Nanobody side chains against a bacterial BrnT family toxin

A tyrosine stands out in this site on a bacterial BrnT family toxin. It lies on a strand, where it offers a binder both an aromatic ring and backbone hydrogen bonds. The binder here is a nanobody (VHH) of 125 residues.

Target sequence: MEIEWDEIKRFANLRKHGYDLAEAGMVFETPYLIDLDLRRDYGEDRWIVLGYLKGDLIVLVYTDRGEKARIISLRKATLKERRIYEKRITYRL

Starting nanobody: QVQLVESGGGSVQAGGSLRLSCAASGRTSSGYAMAWFRQAPGKERENVAVINIMTGKTYYAESVKGRFTISRDNAKNTVYLQMNSLKPEDTAVYYCAAARFYSGGLPPPSEVDYWGQGTQVTVSS

The predicted pose of the binder on its target:
Amino acid sequence: MEIEWDEIKRFANLRKHGYDLAEAGMVFETPYLIDLDLRRDYGEDRWIVLGYLKGDLIVLVYTDRGEKARIISLRKATLKERRIYEKRITYRL
Amino acid sequence: QVQLVESGGGSVQAGGSLRLSCAASGRTSSGYAMAWFRQAPGKERENVAVINIMTGKTYYAESVKGRFTISRDNAKNTVYLQMNSLKPEDTAVYYCAAARFYSGGLPPPSEVDYWGQGTQVTVSS
């Protein structure tokens, strides 16, 4: 699946979080945990991914736009989110 | 929270072909790693194919390489298993599976979060 993003949001995400939305695809090349975000009705399916980007555990949010995944945000995982990831992967590392 | 329903099973002569389908309810499966497993009588359930929809990478058990193809139709939220050159040894119940955690390769059954009910495939000689 190809990825896409909004260039204004890409720049804002770099300034705010230090991560480049264009690199989001790398998150899927190492072990990752994914789930559908059901906390709100966004009018479209949103996915939350816990995975690694360049050695950092990150949270990636995207929407499925048919043949493309639209990257919404990319930020460092919190300690609580890291515990969730580690609980699921403990016996694999 | 996701329901998986397999179809397309049946009986076929050796050398024949079948295409299995796995439909998921709603849009809840589109981000998961999707797989096909099979279980022959008296044997353990084994993974035969997996697709990472995001990267497009696929993995196959050695016993089915070159004969089976896993694919997904994004518009229909459906995963397929095309089975060609079928052998009597392919006789089994085939299960569609979905996983929230994926670390590459062929995941074991213990890493599956959602199972379908299964569809019987019988290959006669």
């Amino acid at each position: 699946m190809e990825i896409e993003w909004d260039e204004i949001k890409r720049f804002a995400n770099l300034r705010k979080h230090g991560y480049d939305l264009a690199e989001a695809g790398m998150v899927f090349e190492t072990p990752y945990l994914i789930d559908l975000d059901l906390r709100r009705d966004y009018g479209e399916d949103r996915w939350i991914v816990l995975g690694y980007l360049k050695g950092d555990l990150i949270v990636l949010v995207y929407t499925d736009r048919g043949e493309k995944a639209r990257i919404i945000s990319l930020r460092k995982a919190t300690l609580k989110e890291r515990r969730i990831y580690e609980k699921r992967i403990t016996y694999r590392l | 929270q996701v329901q998986l329903v397999e179809s397309g099973g049946g009986s076929v002569q050796a050398g024949g072909s079948l295409r299995l389908s796995c439909a998921a309810s709603g849009r809840t499966s589109s981000g998961y790693a999707m797989a096909w497993f099979r279980q022959a009588p008296g044997k353990e359930r084994e993974n035969v194919a997996v697709i990472n929809i995001m990267t497009g990478k696929t993995y196959y058990a050695e016993s089915v390489k070159g004969r089976f193809t896993i694919s997904r139709d994004n518009a229909k939220n459906t995963v397929y298993l095309q089975m060609n050159s079928l052998k009597p040894e392919d006789t089994a119940v085939y299960y569609c599976a979905a996983a929230r955690f994926y670390s590459g390769g062929l995941p074991p059954p213990s890493e599956v979060d959602y199972w379908g009910q299964g569809t019987q495939v019988t290959v006669s000689s």

Residues are numbered sequentially along each chain, not by an antibody scheme. All structures and binding changes are computed predictions, and none is measured.

That tyrosine is target Tyr32. At the start, the binder's CDR3 loop pairs its backbone with target Tyr32 and Ile34 and reaches a helix bearing Arg88, Ile89 and Arg92. CDR1 meets target Asp35, Trp47 and Asp64, while CDR2 covers Met1 and Phe28. Every swap is made in the binder, and each mutant is compared with the reference, the best design so far.

1. Q: What does Ala33→Pro do in CDR1? A: The mutant is predicted to bind more tightly and becomes the reference. Alanine had no steady contact, and proline only grazes target Tyr32 and Ile34. Binder Thr55 gains contact with target Glu29, while binder Ser103 leaves target Pro31. With so little direct contact, the benefit may come from proline restraining the loop.

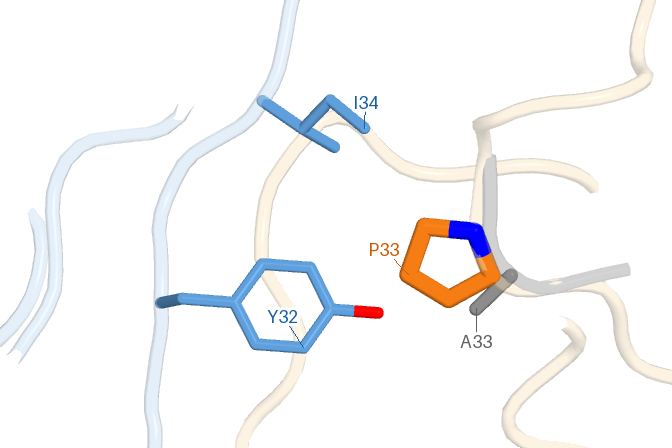
Ala33→Pro near target Tyr32 and Ile34, with the old side chain gray, the new one orange and target residues blue. Only one of the repeated predictions is pictured each time, with dashes for its possible hydrogen bonds; the text goes by what most predictions agree on, which may be fewer bonds.

2. Q: How does Asp113→Glu fare in CDR3? A: It comes out behind in the prediction and is dropped. Aspartate formed a salt bridge with target Arg88, whereas glutamate finds no steady partner. Binder Asn52 also loses its hydrogen bond to target Tyr32, though binder Arg27 reaches target Asp45. The charge is unchanged, so the longer side chain probably places it less well.

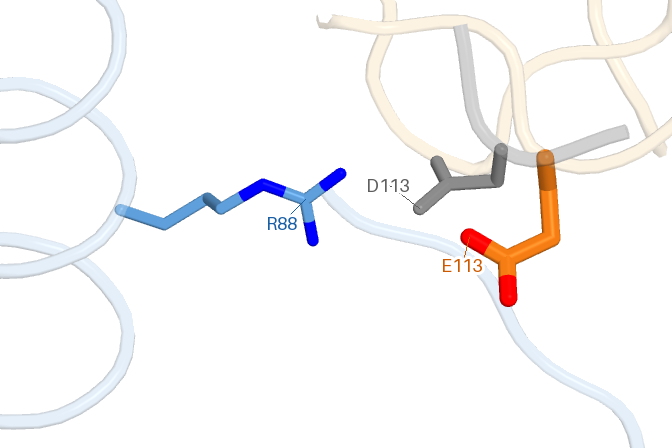
Asp113→Glu with target Arg88.

3. Q: What follows from Ser110→Phe in CDR3? A: Predicted binding is about the same, and the reference stays. Serine made no steady contact, and the new ring lies against target Arg92. Aromatic rings can pair well with arginine, but this one brings no net gain, perhaps because binder Asn52 loses its hydrogen bond to target Tyr32.

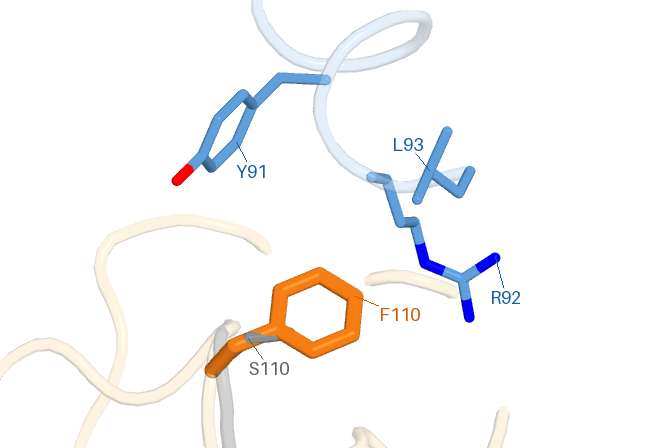
Ser110→Phe beside target Tyr91, Arg92 and Leu93.

4. Q: What happens with Phe101→Leu and Glu111→Asn together in CDR3? A: The mutant comes out level in the prediction and is not kept. Phenylalanine spanned target Pro31, Tyr32, Leu33, Arg88, Ile89 and Arg92, while leucine retains only Leu33. Glutamate had a salt bridge to target Arg92 and a backbone hydrogen bond with Arg88, while neutral asparagine merely brushes Arg88. The contacts do not explain why these losses cost so little.

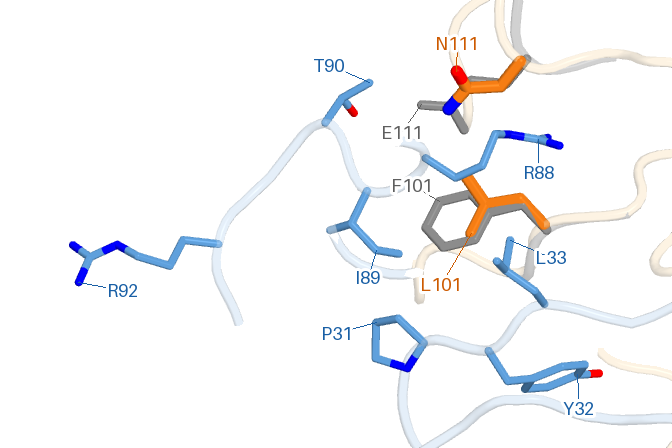
Phe101→Leu and Glu111→Asn among target residues including Leu33, Arg88, Ile89 and Arg92.

5. Q: What is the effect of Tyr102→Pro in CDR3? A: The model makes this mutant far less likely to bind, and it is set aside. Proline still touches target Tyr32, but the backbone hydrogen bond to it is gone. Proline has no amide hydrogen to donate, and the swap also removes an aromatic ring, so either loss may contribute. In CDR1, binder Tyr32 loses its bond to target Asp35 as binder Ser29 reaches target Trp47 and Tyr62.

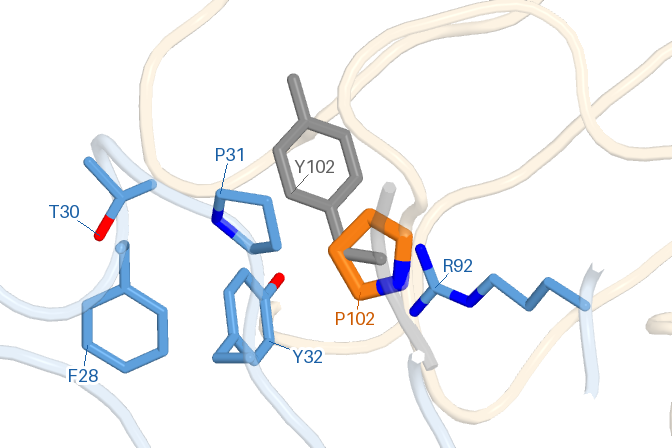
Tyr102→Pro near target Thr30, Pro31 and Tyr32.

6. Q: Where do Ser103→Pro and Pro108→Leu take CDR3? A: This pair comes out ahead in the prediction, and both swaps enter the reference. Proline rests against target Arg92 as serine did, and leucine makes fuller contact with that arginine than the old Pro108. Binder Leu106 gains a backbone hydrogen bond to it, although binder Phe101 leaves target Pro31 and Tyr32. The loop may fit better around Arg92, but neither swap can be credited alone.

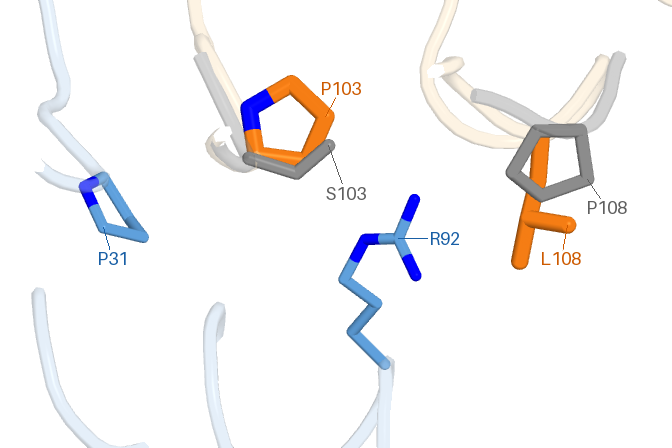
Ser103→Pro and Pro108→Leu with target Pro31 and Arg92.

7. Q: What about Tyr102→Thr in CDR3? A: The swap is expected to hurt and is left behind. Threonine keeps both the backbone hydrogen bond and the contact with target Tyr32. CDR1 shifts, with binder Ser29 replacing Ser30 as the partner of target Asp64, and binder Tyr32 releasing target Asp35. Backbone pairing seems insufficient by itself, and a small side chain may be a poor substitute for the ring.

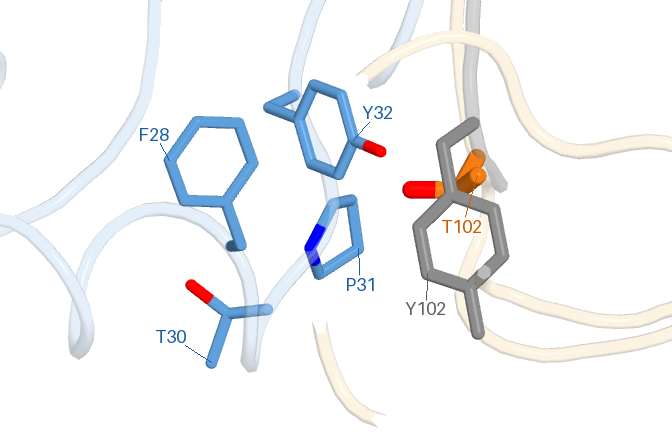
Tyr102→Thr near target Phe28, Pro31 and Tyr32.

8. Q: How does Arg27→Ser affect CDR1? A: The prediction hardly moves, so the reference keeps arginine. Its salt bridge with target Asp45 disappears and serine makes no steady contact, while binder Phe101 regains target Pro31. This bridge appears dispensable, as charge pairs often are when water competes for them.

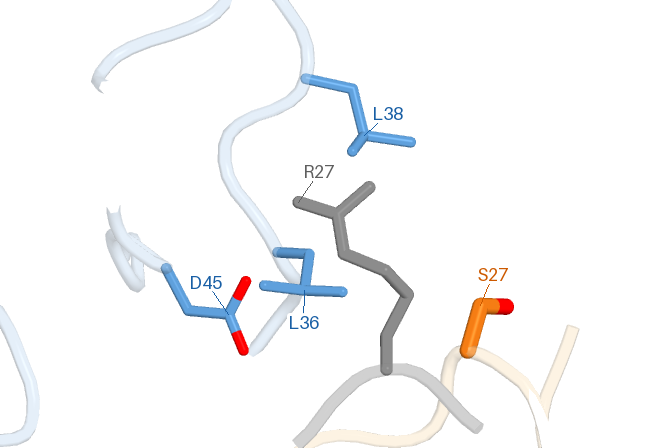
Arg27→Ser near target Leu36, Leu38 and Asp45.

9. Q: What comes of Pro103→Thr in CDR3? A: Weaker binding is predicted, and proline stays. Threonine preserves the contact with target Arg92 and adds a hydrogen bond to it. Binder Tyr102 gains target Thr30, while binder Pro33 loses target Tyr32. The new bond may be worth less than proline's restraint on the backbone.

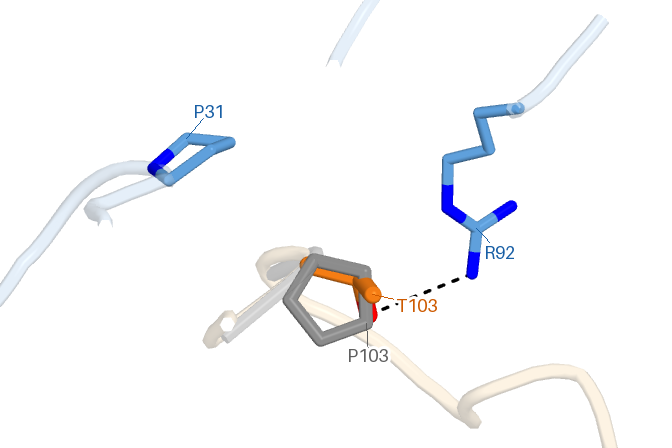
Pro103→Thr with target Pro31 and Arg92.

10. Q: And Pro103→Phe at the same position? A: It falls behind the reference in the prediction and is discarded. Where proline touched only target Arg92, the ring also reaches Pro31 and Ile89. Binder Asn52 regains its bond to target Tyr32, but binder Phe101 loses Arg92. Broader nonpolar contact apparently does not make up for a freer backbone or a disturbed neighbor.

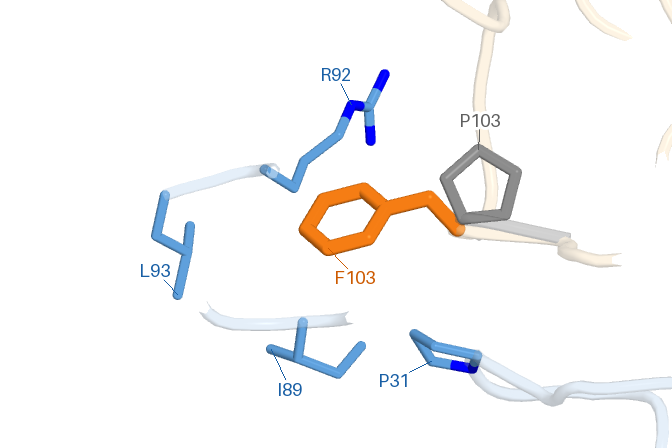
Pro103→Phe among target Pro31, Ile89, Arg92 and Leu93.

11. Q: What does Ser30→Leu change in CDR1? A: By the model, binding is about as likely as before, and the swap is not adopted. Serine donated a hydrogen bond to target Asp64, which leucine's side chain cannot do; it only skims target Trp47. Binder Ser29 gains a hydrogen bond to target Asp45, which may offset the loss.

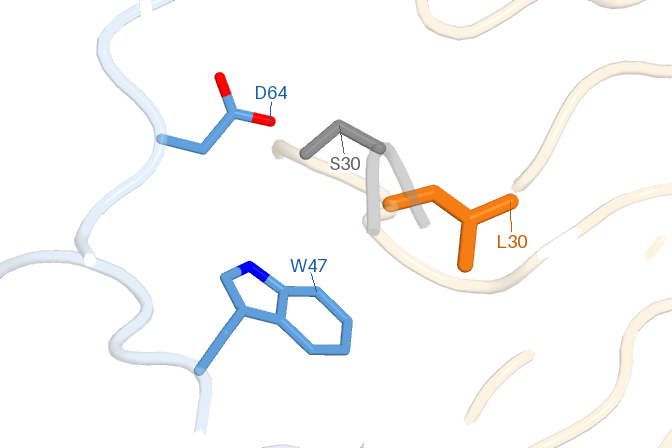
Ser30→Leu near target Trp47 and Asp64.

12. Q: How does Pro103→Ile compare in CDR3? A: This mutant is predicted to bind more weakly, leaving the reference in place. Isoleucine lies against target Arg92 just as proline did. Binder Phe101 loses that arginine, while binder Asp113 regains a salt bridge with target Arg88. Polar, aromatic and aliphatic replacements all trail proline, which suggests that its backbone shape is what counts.

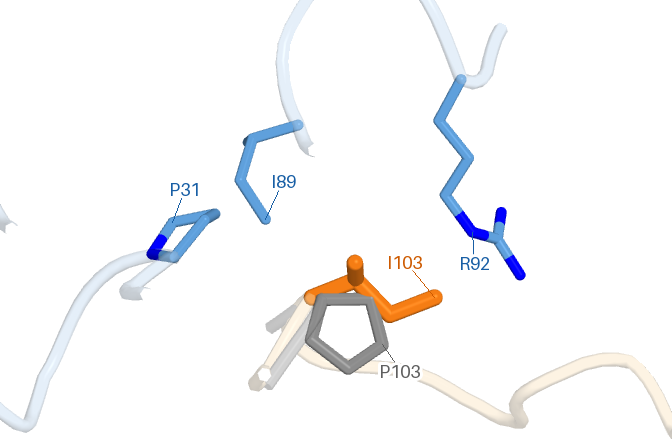
Pro103→Ile with target Pro31, Ile89 and Arg92.

13. Q: What results from Met54→Leu in CDR2 with Pro103→Gln in CDR3? A: The combination is expected to hurt, and neither swap is kept. Leucine preserves methionine's backbone bond to target Met1 and its contacts with Met1 and Phe28, adding Tyr62. Glutamine touches target Pro31 as well as Arg92. Binder Arg27, Pro33 and Thr55 lose contacts elsewhere. Removing proline could account for the result, but leucine's own effect is unknown.

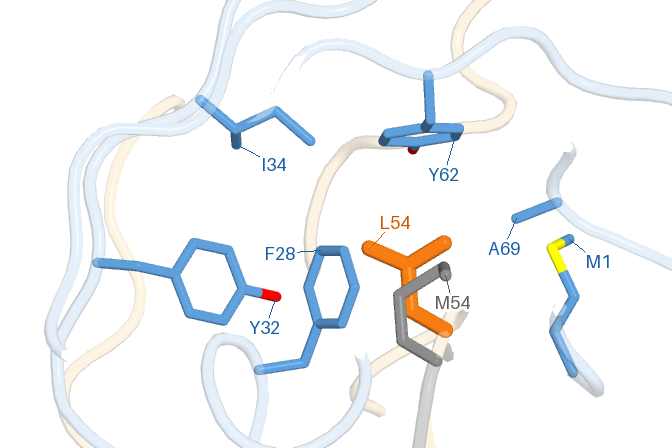
Met54→Leu among target residues including Met1, Phe28 and Tyr62.

14. Q: What do Pro33→Leu in CDR1 and Pro103→Tyr in CDR3 do together? A: Much weaker binding is predicted, and both prolines stay. Pro33 sat against target Tyr32 and Ile34, whereas leucine has no steady contact. Tyrosine extends beyond target Arg92 to Pro31, Ile89 and Leu93. Loosening both loops at once may explain the size of the drop, though the cost cannot be divided between the swaps.

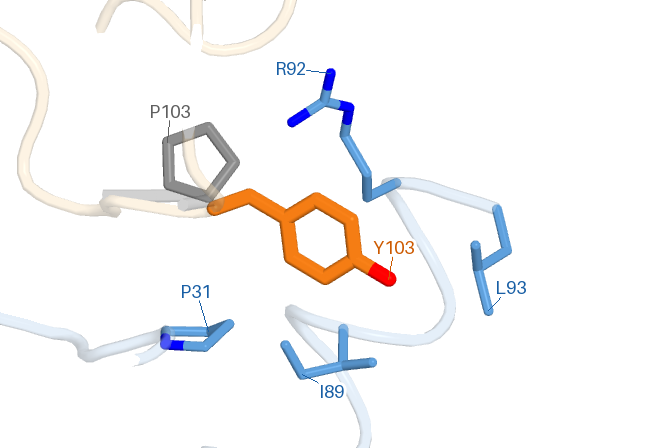
Pro103→Tyr among target Pro31, Ile89, Arg92 and Leu93.

15. Q: How does Tyr102→Leu fare in CDR3? A: It comes out far behind in the prediction and is dropped. Leucine retains the backbone hydrogen bond and the contact with target Tyr32, and binder Phe101 now touches that residue too. The contacts do not explain so large a loss. Since proline, threonine and leucine all trail tyrosine, its flat ring or its hydroxyl probably matters.

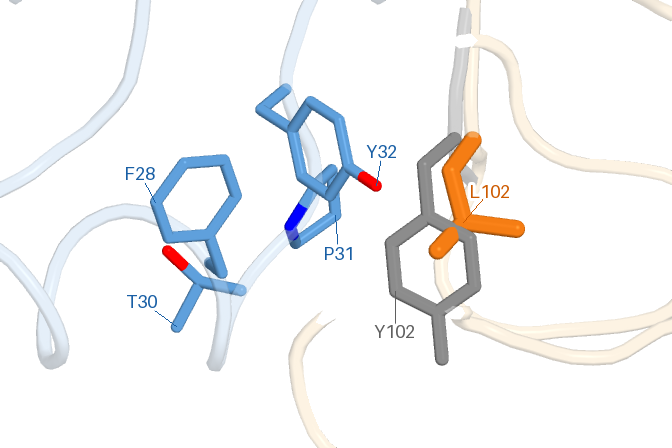
Tyr102→Leu near target Phe28, Thr30 and Tyr32.

16. Q: What is the effect of Tyr32→Phe in the binder's CDR1? A: Tighter binding is predicted, and this mutant becomes the reference. Removing the hydroxyl ends the hydrogen bond to target Asp35, but the ring keeps Trp47 and adds Ile34. A nonpolar ring plausibly suits these neighbors better. Binder Ser29 also settles against target Trp47 and bonds to Tyr62 and Asp64, while binder Ser30 releases Asp64. Much the same shift accompanied Tyr102→Thr, so it is no guarantee of improvement.

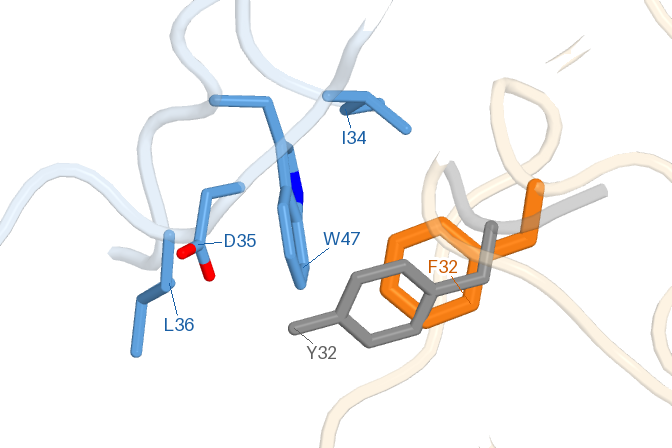
Binder Tyr32→Phe beside target Ile34, Asp35, Leu36 and Trp47.

17. Q: What follows from Ser29→Trp in CDR1 with Ser110→Gly in CDR3? A: The model rates the mutant less likely to bind, so the reference stands. Tryptophan gives up serine's hydrogen bonds to target Tyr62 and Asp64 and makes only glancing contact with Trp47. Binder Gly31 also loses its backbone bonds to target Tyr32 and Tyr62. At position 110, where serine had no steady contact, glycine just brushes target Tyr91. The bulky ring may disrupt CDR1's fit, although glycine could contribute.

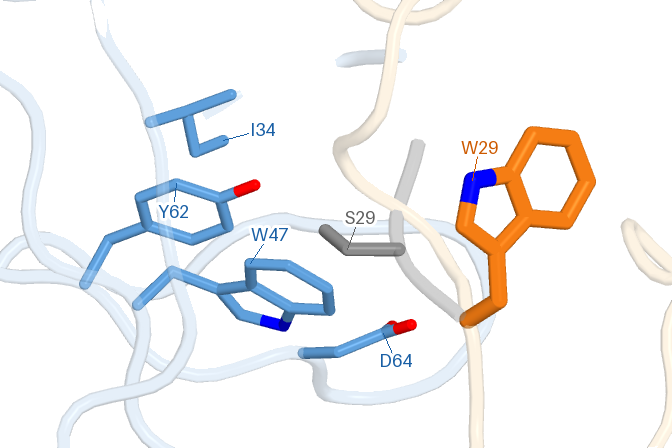
Ser29→Trp among target Ile34, Trp47, Tyr62 and Asp64.

The best design overall is mutant 16, which carries Tyr32→Phe, Ala33→Pro, Ser103→Pro and Pro108→Leu. It is predicted to bind much more tightly than the start, and its modelled interface is confident.

Final nanobody: QVQLVESGGGSVQAGGSLRLSCAASGRTSSGFPMAWFRQAPGKERENVAVINIMTGKTYYAESVKGRFTISRDNAKNTVYLQMNSLKPEDTAVYYCAAARFYPGGLPLPSEVDYWGQGTQVTVSS

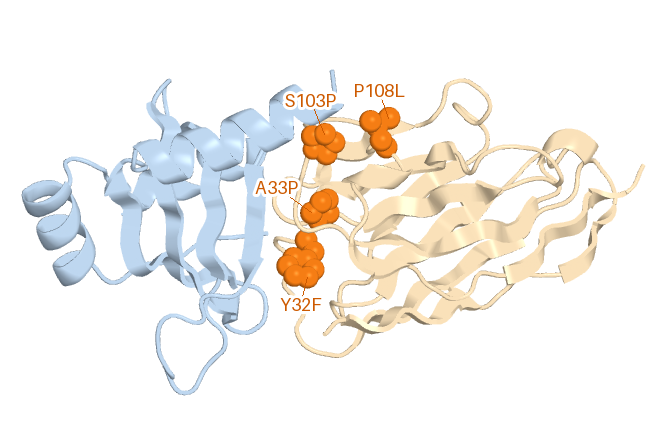
The whole final complex, with the target pale blue, the binder pale orange and side chains that differ from the start as orange spheres.

Against this target, the predictions favor a CDR3 that pairs its backbone with the strand, through binder Tyr102 at target Tyr32 and binder Arg100 at target Ile34, with that arginine also bridging to Asp35. They favor tyrosine at binder position 102 and proline at 103, beside target Arg92. Binder Phe101 and Glu111 also meet that arginine, though replacing them together leaves the prediction level.

In CDR1, the predictions favor a nonpolar aromatic ring at binder position 32 against target Ile34 and Trp47, followed by proline at 33. A small hydrogen-bonding side chain at 29 seems to suit target Tyr62 and Asp64, though it is never changed alone. In CDR2, binder Met54 and Thr55 cover target Met1 and Phe28. Binder positions 27, 30 and 110 tolerate the single swaps tried.

The predictions argue against replacing Tyr102 with proline, threonine or leucine, lengthening Asp113 to glutamate, and trading Pro103 for extra bulk or a hydrogen bond. Here they favor residues that seem to hold the loops in a fitting shape over those that simply touch more of the target.